Fitting a nanobody to a DUF427 domain-containing protein

Exposed tryptophans and a proline offer a binder greasy surfaces to cover, but at this site they lie among charged and polar side chains that give up water reluctantly. The problem is to bury the first kind while keeping the second satisfied. The target is a DUF427 domain-containing protein, and the binder is a nanobody, numbered sequentially along its chain rather than by an antibody scheme. Every structure and binding outcome here is computed, with nothing measured.

Target: MAKAMWNGQTVAESESFETVEGNIYFPEESVKREFLRPSSTSSSCPWKGQARYFTLLVDGQENPDAAWYYPDPKPAARSVKHHIAFWRGVEVSK

Starting nanobody: QVQLQESGGGLVQAGGSLRLSCAKSGRTYSRFTIGWFRQAPGKEREFVAAIDWNDGSTNYADSVKGRFTILRDKGMNTAYLQMNSLEPEDTAVYYCAAFVMDEDRPGELTFWGQGTQVTVSS

In silico complex, binder last:
């Protein structure tokens, strides 16, 4: 069971997940979308592809760009398609 | 802010083995992955392998699985690519890369080495 917590709330929880580069990637359907805000941030990884980001907003507190995903991952990272990962102080356990 | 220096390239006969090294220096990041890419003449740069610096987990391109092994030695600040069962198709310039993330700024950054030539003769 993988679990992501921030600001006292569970933001994602799933029995199924992917692990890449030591990051836990949650199935997108297991993430509480009410905590996600759009972000214009993007980044590029030479072997994973273009990353997009969400800001977490939980009980009035923002964590900018604390979630990321690859909408169209490159072949070596195809397993993370439709998955979301967390960083920047989000507590992730499995 | 990360410097990478590859070494260990050279000429090797088909079926042989070679071990590349990538020494890293510079700034420390909260998330740090070392990877290897290669580029043959007239082709695009191709992903080969990556290793997470902290937990040692690895990812490989399908074309090298079972033949190449990526390793790291945290004490020596060095990553390695052990290449076995080499074929002429493995001939390329091999580049080390660092993929970093930092709590201070959003997004992944990539730093590249200058490359080392590997030539596999038949």
């Amino acid at each position: 069971m993988a679990k992501a917590m921030w600001n006292g709330q569970t933001v994602a929880e799933s029995e199924s997940f992917e692990t890449v580069e030591g990051n836990i990637y949650f199935p997108e359907e297991s993430v509480k979308r009410e905590f996600l805000r759009p972000s214009s941030t993007s980044s590029s990884c030479p072997w994973k592809g273009q990353a997009r980001y969400f800001t977490l907003l939980v009980d009035g507190q923002e964590n900018p760009d604390a979630a990321w995903y690859y909408p169209d991952p490159k072949p070596a990272a195809r397993s993370v398609k439709h998955h979301i990962a967390f960083w920047r102080g989000v507590e992730v356990s499995k | 802010q990360v410097q990478l220096q590859e070494s260990g390239g050279g000429l090797v006969q088909a079926g042989g083995s070679l071990r590349l090294s990538c020494a890293k220096s510079g700034r420390t990041y909260s998330r740090f992955t070392i990877g290897w890419f290669r580029q043959a003449p007239g082709k695009e740069r191709e992903f080969v392998a990556a290793i997470d610096w902290n937990d040692g987990s690895t990812n490989y391109a399908d074309s090298v699985k079972g033949r190449f092994t990526i390793l790291r030695d945290k004490g020596m600040n060095t990553a390695y690519l052990q290449m076995n069962s080499l074929e002429p198709e493995d001939t390329a310039v091999y580049y080390c890369a660092a993929f970093v993330m930092d709590e201070d700024r959003p997004g992944e950054l990539t730093f590249w080495g200058q490359g080392t030539q590997v030539t596999v003769s038949s």

All mutations are in the nanobody. Each variant is built on, and compared with, the best design so far.

Q: What comes of valine in place of Arg31, leucine in place of Met101 and valine in place of Glu108?

A: Predicted binding is far weaker, with no reliable pose. Arg31, in CDR1, hydrogen-bonded to target Asn23. In CDR3, Met101 lay against target Trp68 and Trp87, and Glu108 formed a salt bridge with target Lys48. Valine can make neither polar link, though no single mutation can be blamed.

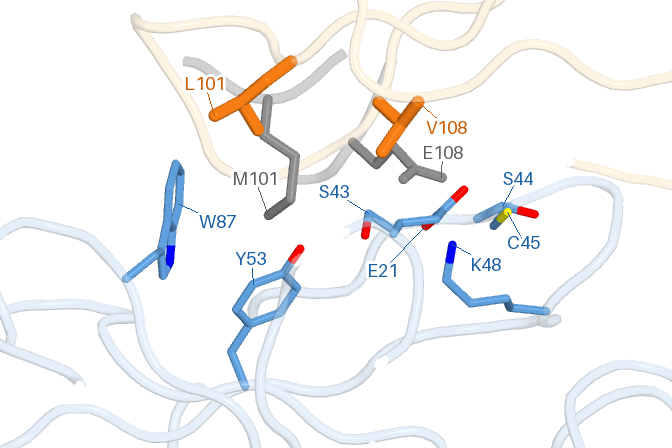
Valine at 108 and leucine at 101 near target Glu21, Lys48 and Trp87, with old side chains gray, new ones orange and target residues blue. Here and below, any dashes link polar atoms that lie close in one sampled model; the text follows the consensus of the predictions, so the two can differ.

Q: How about histidine in place of Arg31 and valine in place of Pro106?

A: The predicted effect is negative. In CDR3, valine keeps proline's contacts with target Thr41 and Asp65 and adds Tyr53. However, His31 misses target Asn23, and the nanobody's Thr33 loses its hydrogen bond to target Glu21, which may outweigh the extra packing.

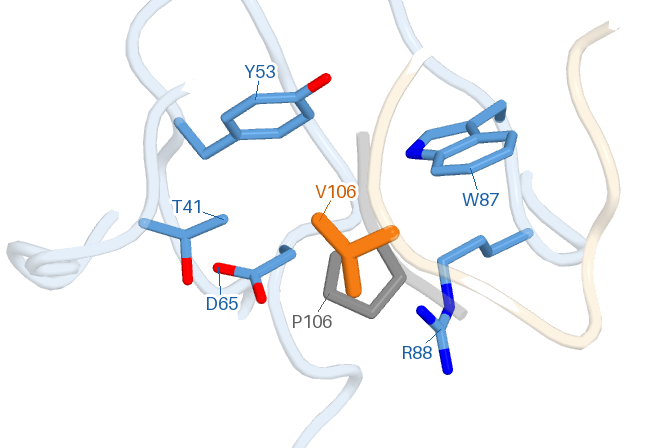
Valine at 106 with target Thr41, Tyr53 and Asp65.

Q: What about threonine in place of Asp55, alanine in place of Ser57 and asparagine in place of Glu103?

A: Predicted binding weakens. The CDR2 positions, 55 and 57, hardly reached the target anyway. Glu103, in CDR3, rested on target Arg88 and made backbone-mediated hydrogen bonds with it. The shorter, neutral asparagine only grazes it, making this the likeliest cause.

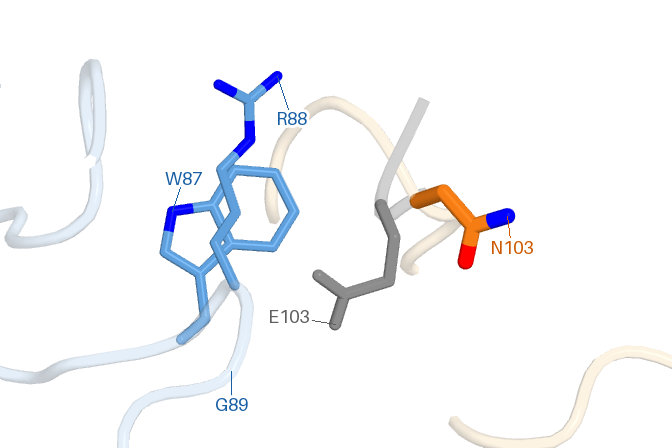
Asparagine at 103 with target Trp87 and Arg88.

Q: What follows from histidine in place of Asp102 and asparagine in place of Arg105?

A: Predicted binding is essentially unchanged. Both CDR3 residues only skimmed target Trp87 and Arg88, so there was probably little to lose. Asn105 gains a backbone hydrogen bond to Arg88, while the nanobody's Pro106 leaves target Asp65.

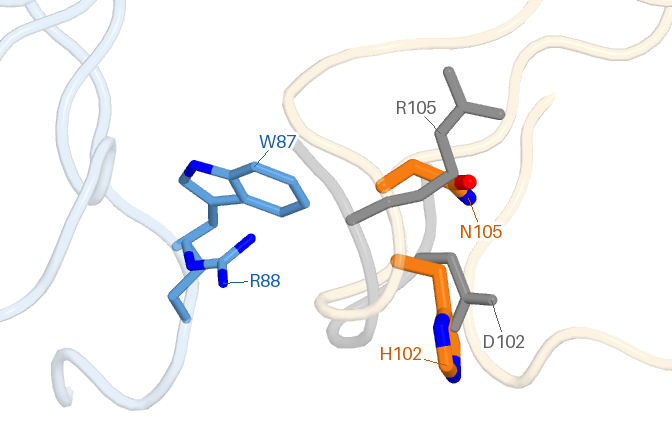
Asparagine at 105 and histidine at 102 with target Trp87 and Arg88.

Q: And lysine in place of Arg105?

A: The predicted effect is neutral. Lysine keeps the charge and remains at the margin, brushing target Trp87. The nanobody's Glu108 trades packing on target Cys45 for a hydrogen bond to Tyr70, and its Thr110 slips off target Pro46.

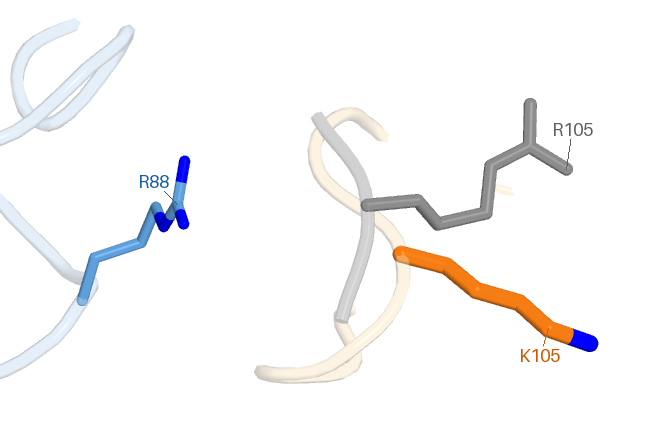
Lysine at 105 with target Arg88.

Q: What does histidine in place of Pro106 do?

A: It weakens predicted binding. Proline sat against target Thr41 and Asp65, whereas histidine makes only glancing contact with these and their neighbours. Its larger, polar ring may fit this spot poorly.

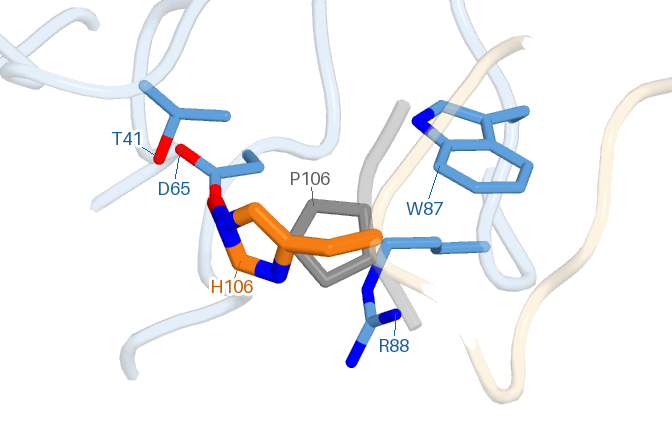
Histidine at 106 with target Thr41, Asp65 and Trp87.

Q: What happens with arginine in place of Glu103?

A: Predicted binding is weaker, and no dependable pose emerges. Glutamate hydrogen-bonded with target Arg88, so reversing its charge plausibly sets two positive side chains against each other.

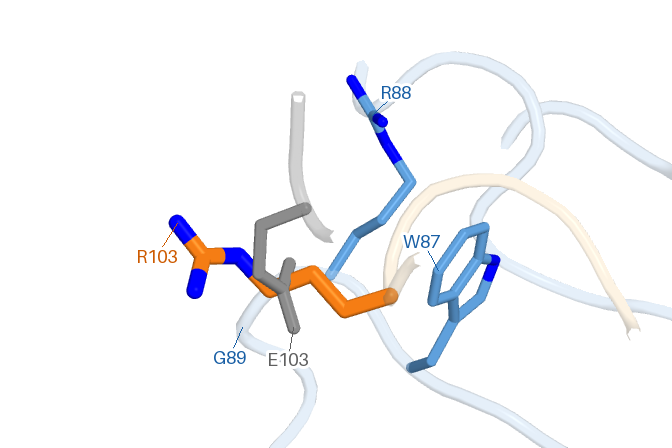
Arginine at 103 with target Trp87 and Arg88, the variant laid onto the earlier design's pose.

Q: How does methionine in place of Phe99 fare?

A: Predicted binding is much stronger, and this becomes the best design so far. Both side chains at this CDR3 position pack against target Pro46 and Trp47, so the contacts alone say little about the size of the gain. A flexible, unbranched chain may settle there more comfortably than a rigid ring. The nanobody's Glu103 also comes to rest on target Trp87.

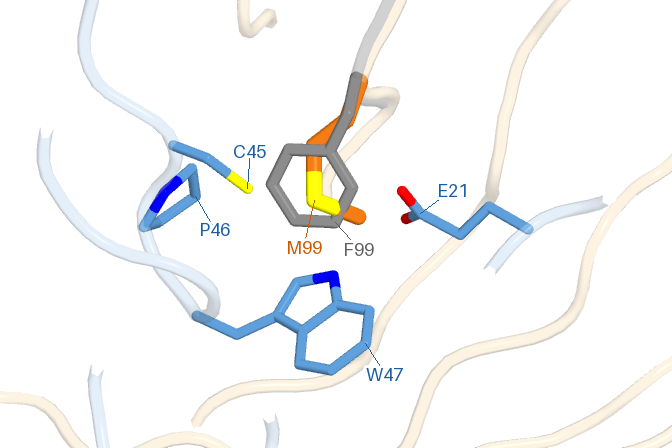
Methionine at 99 with target Cys45, Pro46 and Trp47.

Q: With Met99 kept, what of tryptophan in place of Met101, aspartate in place of Glu103 and arginine in place of Thr110?

A: The predicted effect is strongly negative. Trp101 retains target Trp68 but exchanges Trp87 for Glu21 and Asn23. Asp103 and Arg110 lose their predecessors' contacts with target Trp87 and Pro46, respectively. The nanobody's Met99 also leaves target Pro46 and Trp47, suggesting that the combination unseats the hydrophobic centre.

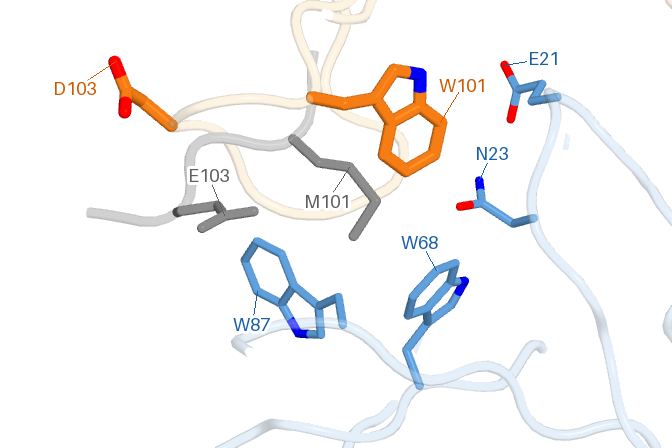
Tryptophan at 101 and aspartate at 103 with target Glu21, Asn23, Trp68 and Trp87.

Q: What results from asparagine in place of Thr33 and asparagine in place of Pro106?

A: Predicted binding is weaker. Asn33, in CDR1, still touches target Glu21 but lacks threonine's hydrogen bond, and Asn106 finds no lasting partner. The nanobody's Asp62 also loses its salt bridge to target Arg78. New hydrogen bonds from its Glu108 apparently fail to compensate.

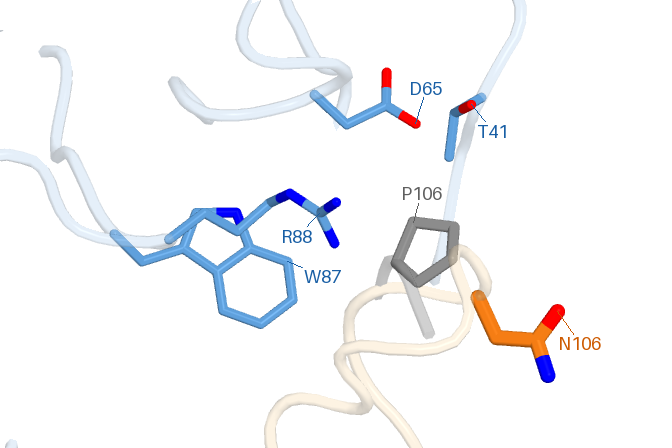
Asparagine at 106 with target Thr41, Asp65 and Trp87.

Q: How about glutamate in place of Arg105?

A: Predicted binding holds about level. Glu105 gains a backbone hydrogen bond to target Arg88, while the nanobody's Pro106 leaves target Thr41 and Asp65. With positive, neutral and negative residues faring alike, charge seems unimportant here.

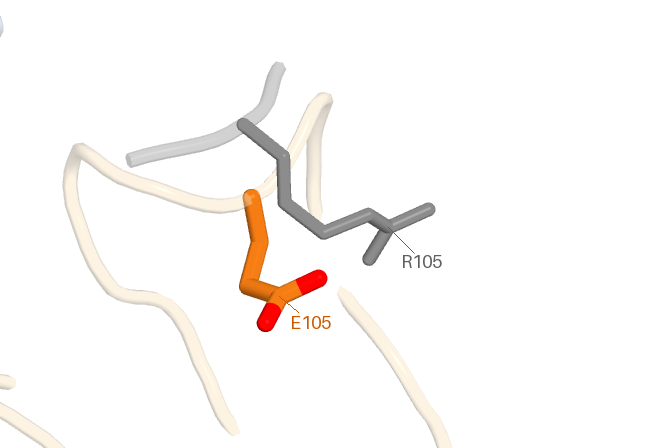
Glutamate at 105, with no target residue close enough to be drawn.

Q: What comes of serine in place of Met99, serine in place of Pro106 and tyrosine in place of Gly107?

A: Predicted binding falls sharply, and the pose becomes uncertain. Serine is probably too small and polar to cover target Pro46 and Trp47 as methionine did. Proline's packing is also removed, and tyrosine adds bulk where glycine lightly touched target Ser43, Tyr53 and Trp87. Any of these could contribute.

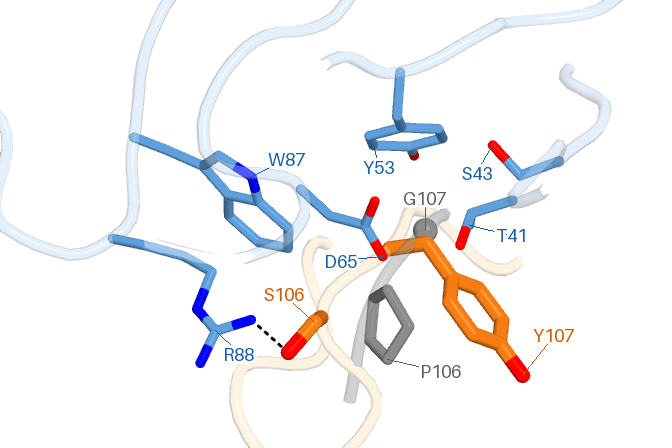
Serine at 106 and tyrosine at 107 with target Ser43, Tyr53 and Trp87.

Q: What about isoleucine in place of Thr33 and leucine in place of Met99?

A: The effect on predicted binding is large and negative, leaving no trustworthy pose. Isoleucine lacks a hydroxyl to bond with target Glu21, and branched leucine may fit target Pro46 and Trp47 differently from methionine. Their shares cannot be separated.

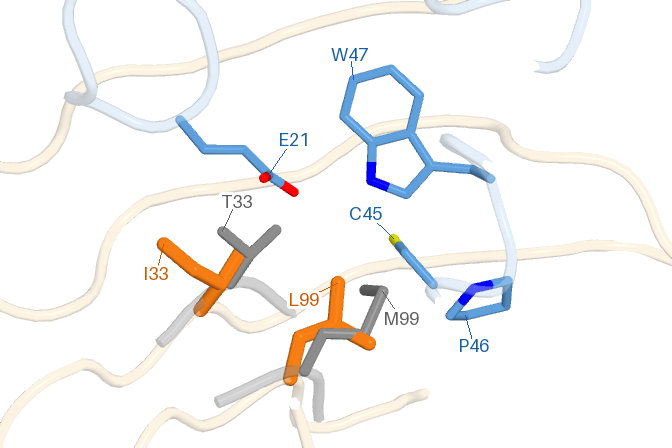
Leucine at 99 and isoleucine at 33 with target Glu21, Pro46 and Trp47.

Q: And serine in place of Asn59 with serine in place of Gly107?

A: Predicted binding comes out weaker. Ser59, in CDR2, still packs on target Trp47, while Ser107 loses glycine's faint contacts. These small differences explain little, though the loop may rely on glycine's backbone freedom.

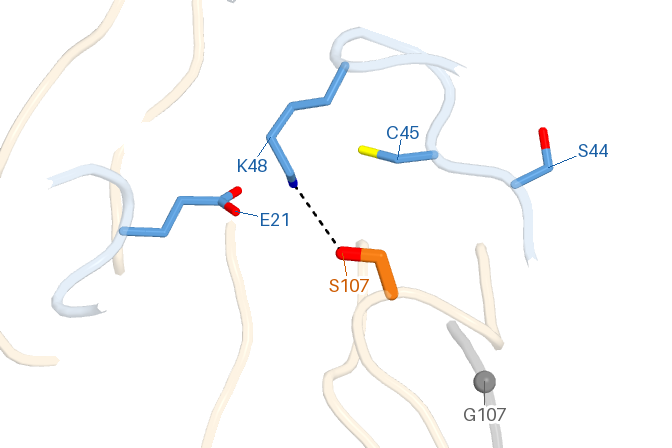
Serine at 107 with target Glu21, Ser44, Cys45 and Lys48, the old binder laid onto the new pose.

Q: What follows from glutamate in place of Asp52 and isoleucine in place of Val100?

A: Predicted binding strengthens, giving a new best design so far. Glu52, in CDR2, lies against target Glu21 as aspartate did, and CDR3 position 100 has no lasting target contact either way. The pose shifts: the nanobody's Arg31 gains a hydrogen bond to the backbone of target Glu21, while its Met101 and Glu103 leave target Trp87. The contacts do not clearly explain the gain.

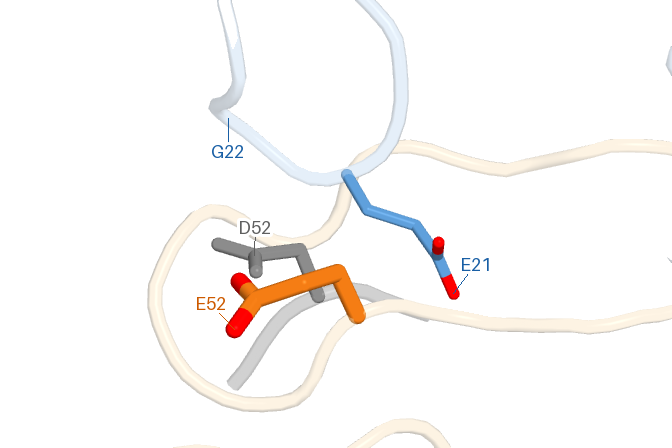
Glutamate at 52 with target Glu21 and Gly22.

Q: With both carried forward, what of phenylalanine in place of Met99 and glutamate in place of Arg105?

A: The predicted effect is negative. Phe99 still covers target Pro46 and Trp47 in a shifted pose. Glu105 trades arginine's recently acquired packing on target Thr41 and Ser43 for a backbone hydrogen bond to Arg88. The earlier single mutations point toward phenylalanine as the cost, though they were made in other backgrounds.

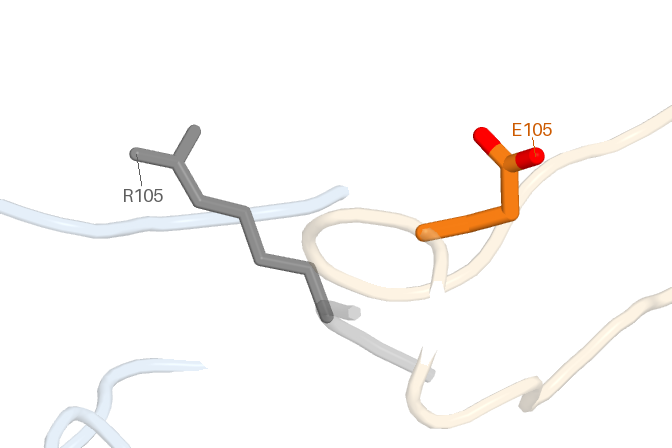
Glutamate at 105, the old binder laid onto the new pose, with no target residue close enough to be drawn.

Q: What happens with glutamate in place of Met99 and glutamine in place of Glu108?

A: Predicted binding is much weaker, and the pose moves. Glu99 forms a salt bridge with target Lys48, but abandons Pro46 and sits near the like-charged Glu21. Gln108 swaps target Ser43 and Ser44 for Tyr53 and Trp87, and the nanobody's Thr33 loses its hydrogen bond. A charge on this greasy patch probably costs more than the salt bridge repays.

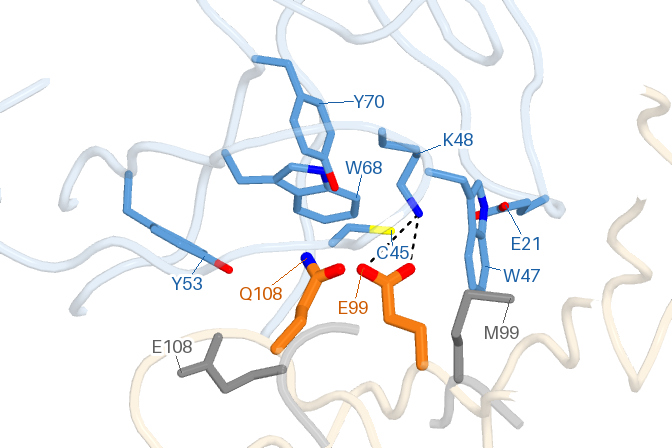
Glutamate at 99 and glutamine at 108 with target Glu21, Trp47, Lys48 and Tyr53.

Q: How do lysine in place of Arg31, glycine in place of Pro106 and arginine in place of Glu108 fare?

A: Predicted binding is stronger, so all three are kept. Lys31 gives up the hydrogen bonds to target Glu21 and Asn23, and Gly106 only brushes target Trp87 and Arg88. Arg108, however, packs against target Ser43, Trp68 and Trp87 and hydrogen-bonds to Tyr53, while the nanobody's Met101 regains both tryptophans. Arginine's flat, positive tip suits aromatic rings, and glycine may help the loop position it, although neither is tested alone.

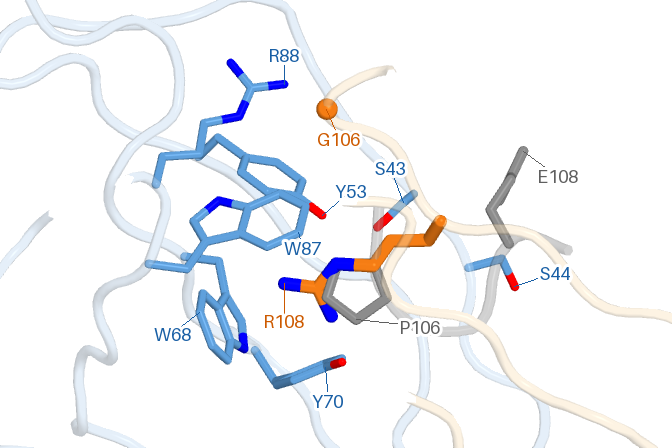
Arginine at 108 and glycine at 106 with target Ser43, Tyr53, Trp68 and Trp87.

Q: What about serine in place of Thr33, threonine in place of Ser57 and serine in place of Gly106?

A: Predicted binding weakens. Ser33 keeps the hydrogen bond to target Glu21 but, lacking threonine's methyl, loses the packing. Thr57 remains peripheral, Ser106 has no steady contact, and the nanobody's Arg108 slips off target Trp87. Either packing loss could matter.

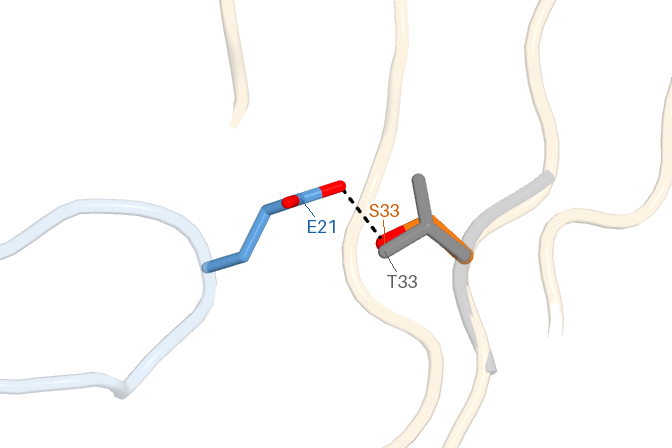
Serine at 33 with target Glu21.

The best design overall carries Lys31, Glu52, Met99, Ile100, Gly106 and Arg108. Its predicted binding is far stronger than the starting nanobody's, and its interface is modelled with confidence.

Final nanobody: QVQLQESGGGLVQAGGSLRLSCAKSGRTYSKFTIGWFRQAPGKEREFVAAIEWNDGSTNYADSVKGRFTILRDKGMNTAYLQMNSLEPEDTAVYYCAAMIMDEDRGGRLTFWGQGTQVTVSS

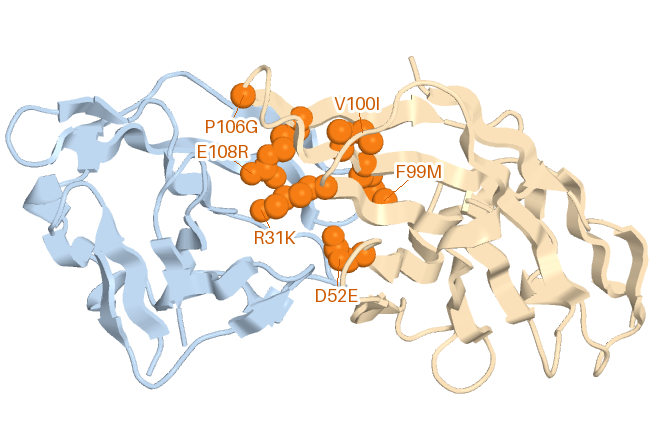
The whole final complex, with the target pale blue, the binder pale orange and side chains that differ from the start as orange spheres.

The predictions favor a hydrophobic cover over target Pro46 and Trp47. It comes from the nanobody's framework residues Phe37, Phe47 and Trp112, its CDR2 residues Ala50 and Asn59, and Met99, whose advantage over phenylalanine is the clearest single gain. Target Trp68 and Trp87 are best served by long, flexible side chains, here Met101 and Arg108, with the arginine also bonding to target Tyr53. Beside target Glu21, the preferred arrangement has Glu52 alongside a threonine at 33, which supplies both a hydrogen bond and packing.

The predictions argue against reversing the charge of Glu103 or putting histidine at 106. More tentatively, since these came in combinations, they disfavor polar or branched residues at 99, replacing Met101 and adding a side chain at 107. Position 105 appears comparatively tolerant.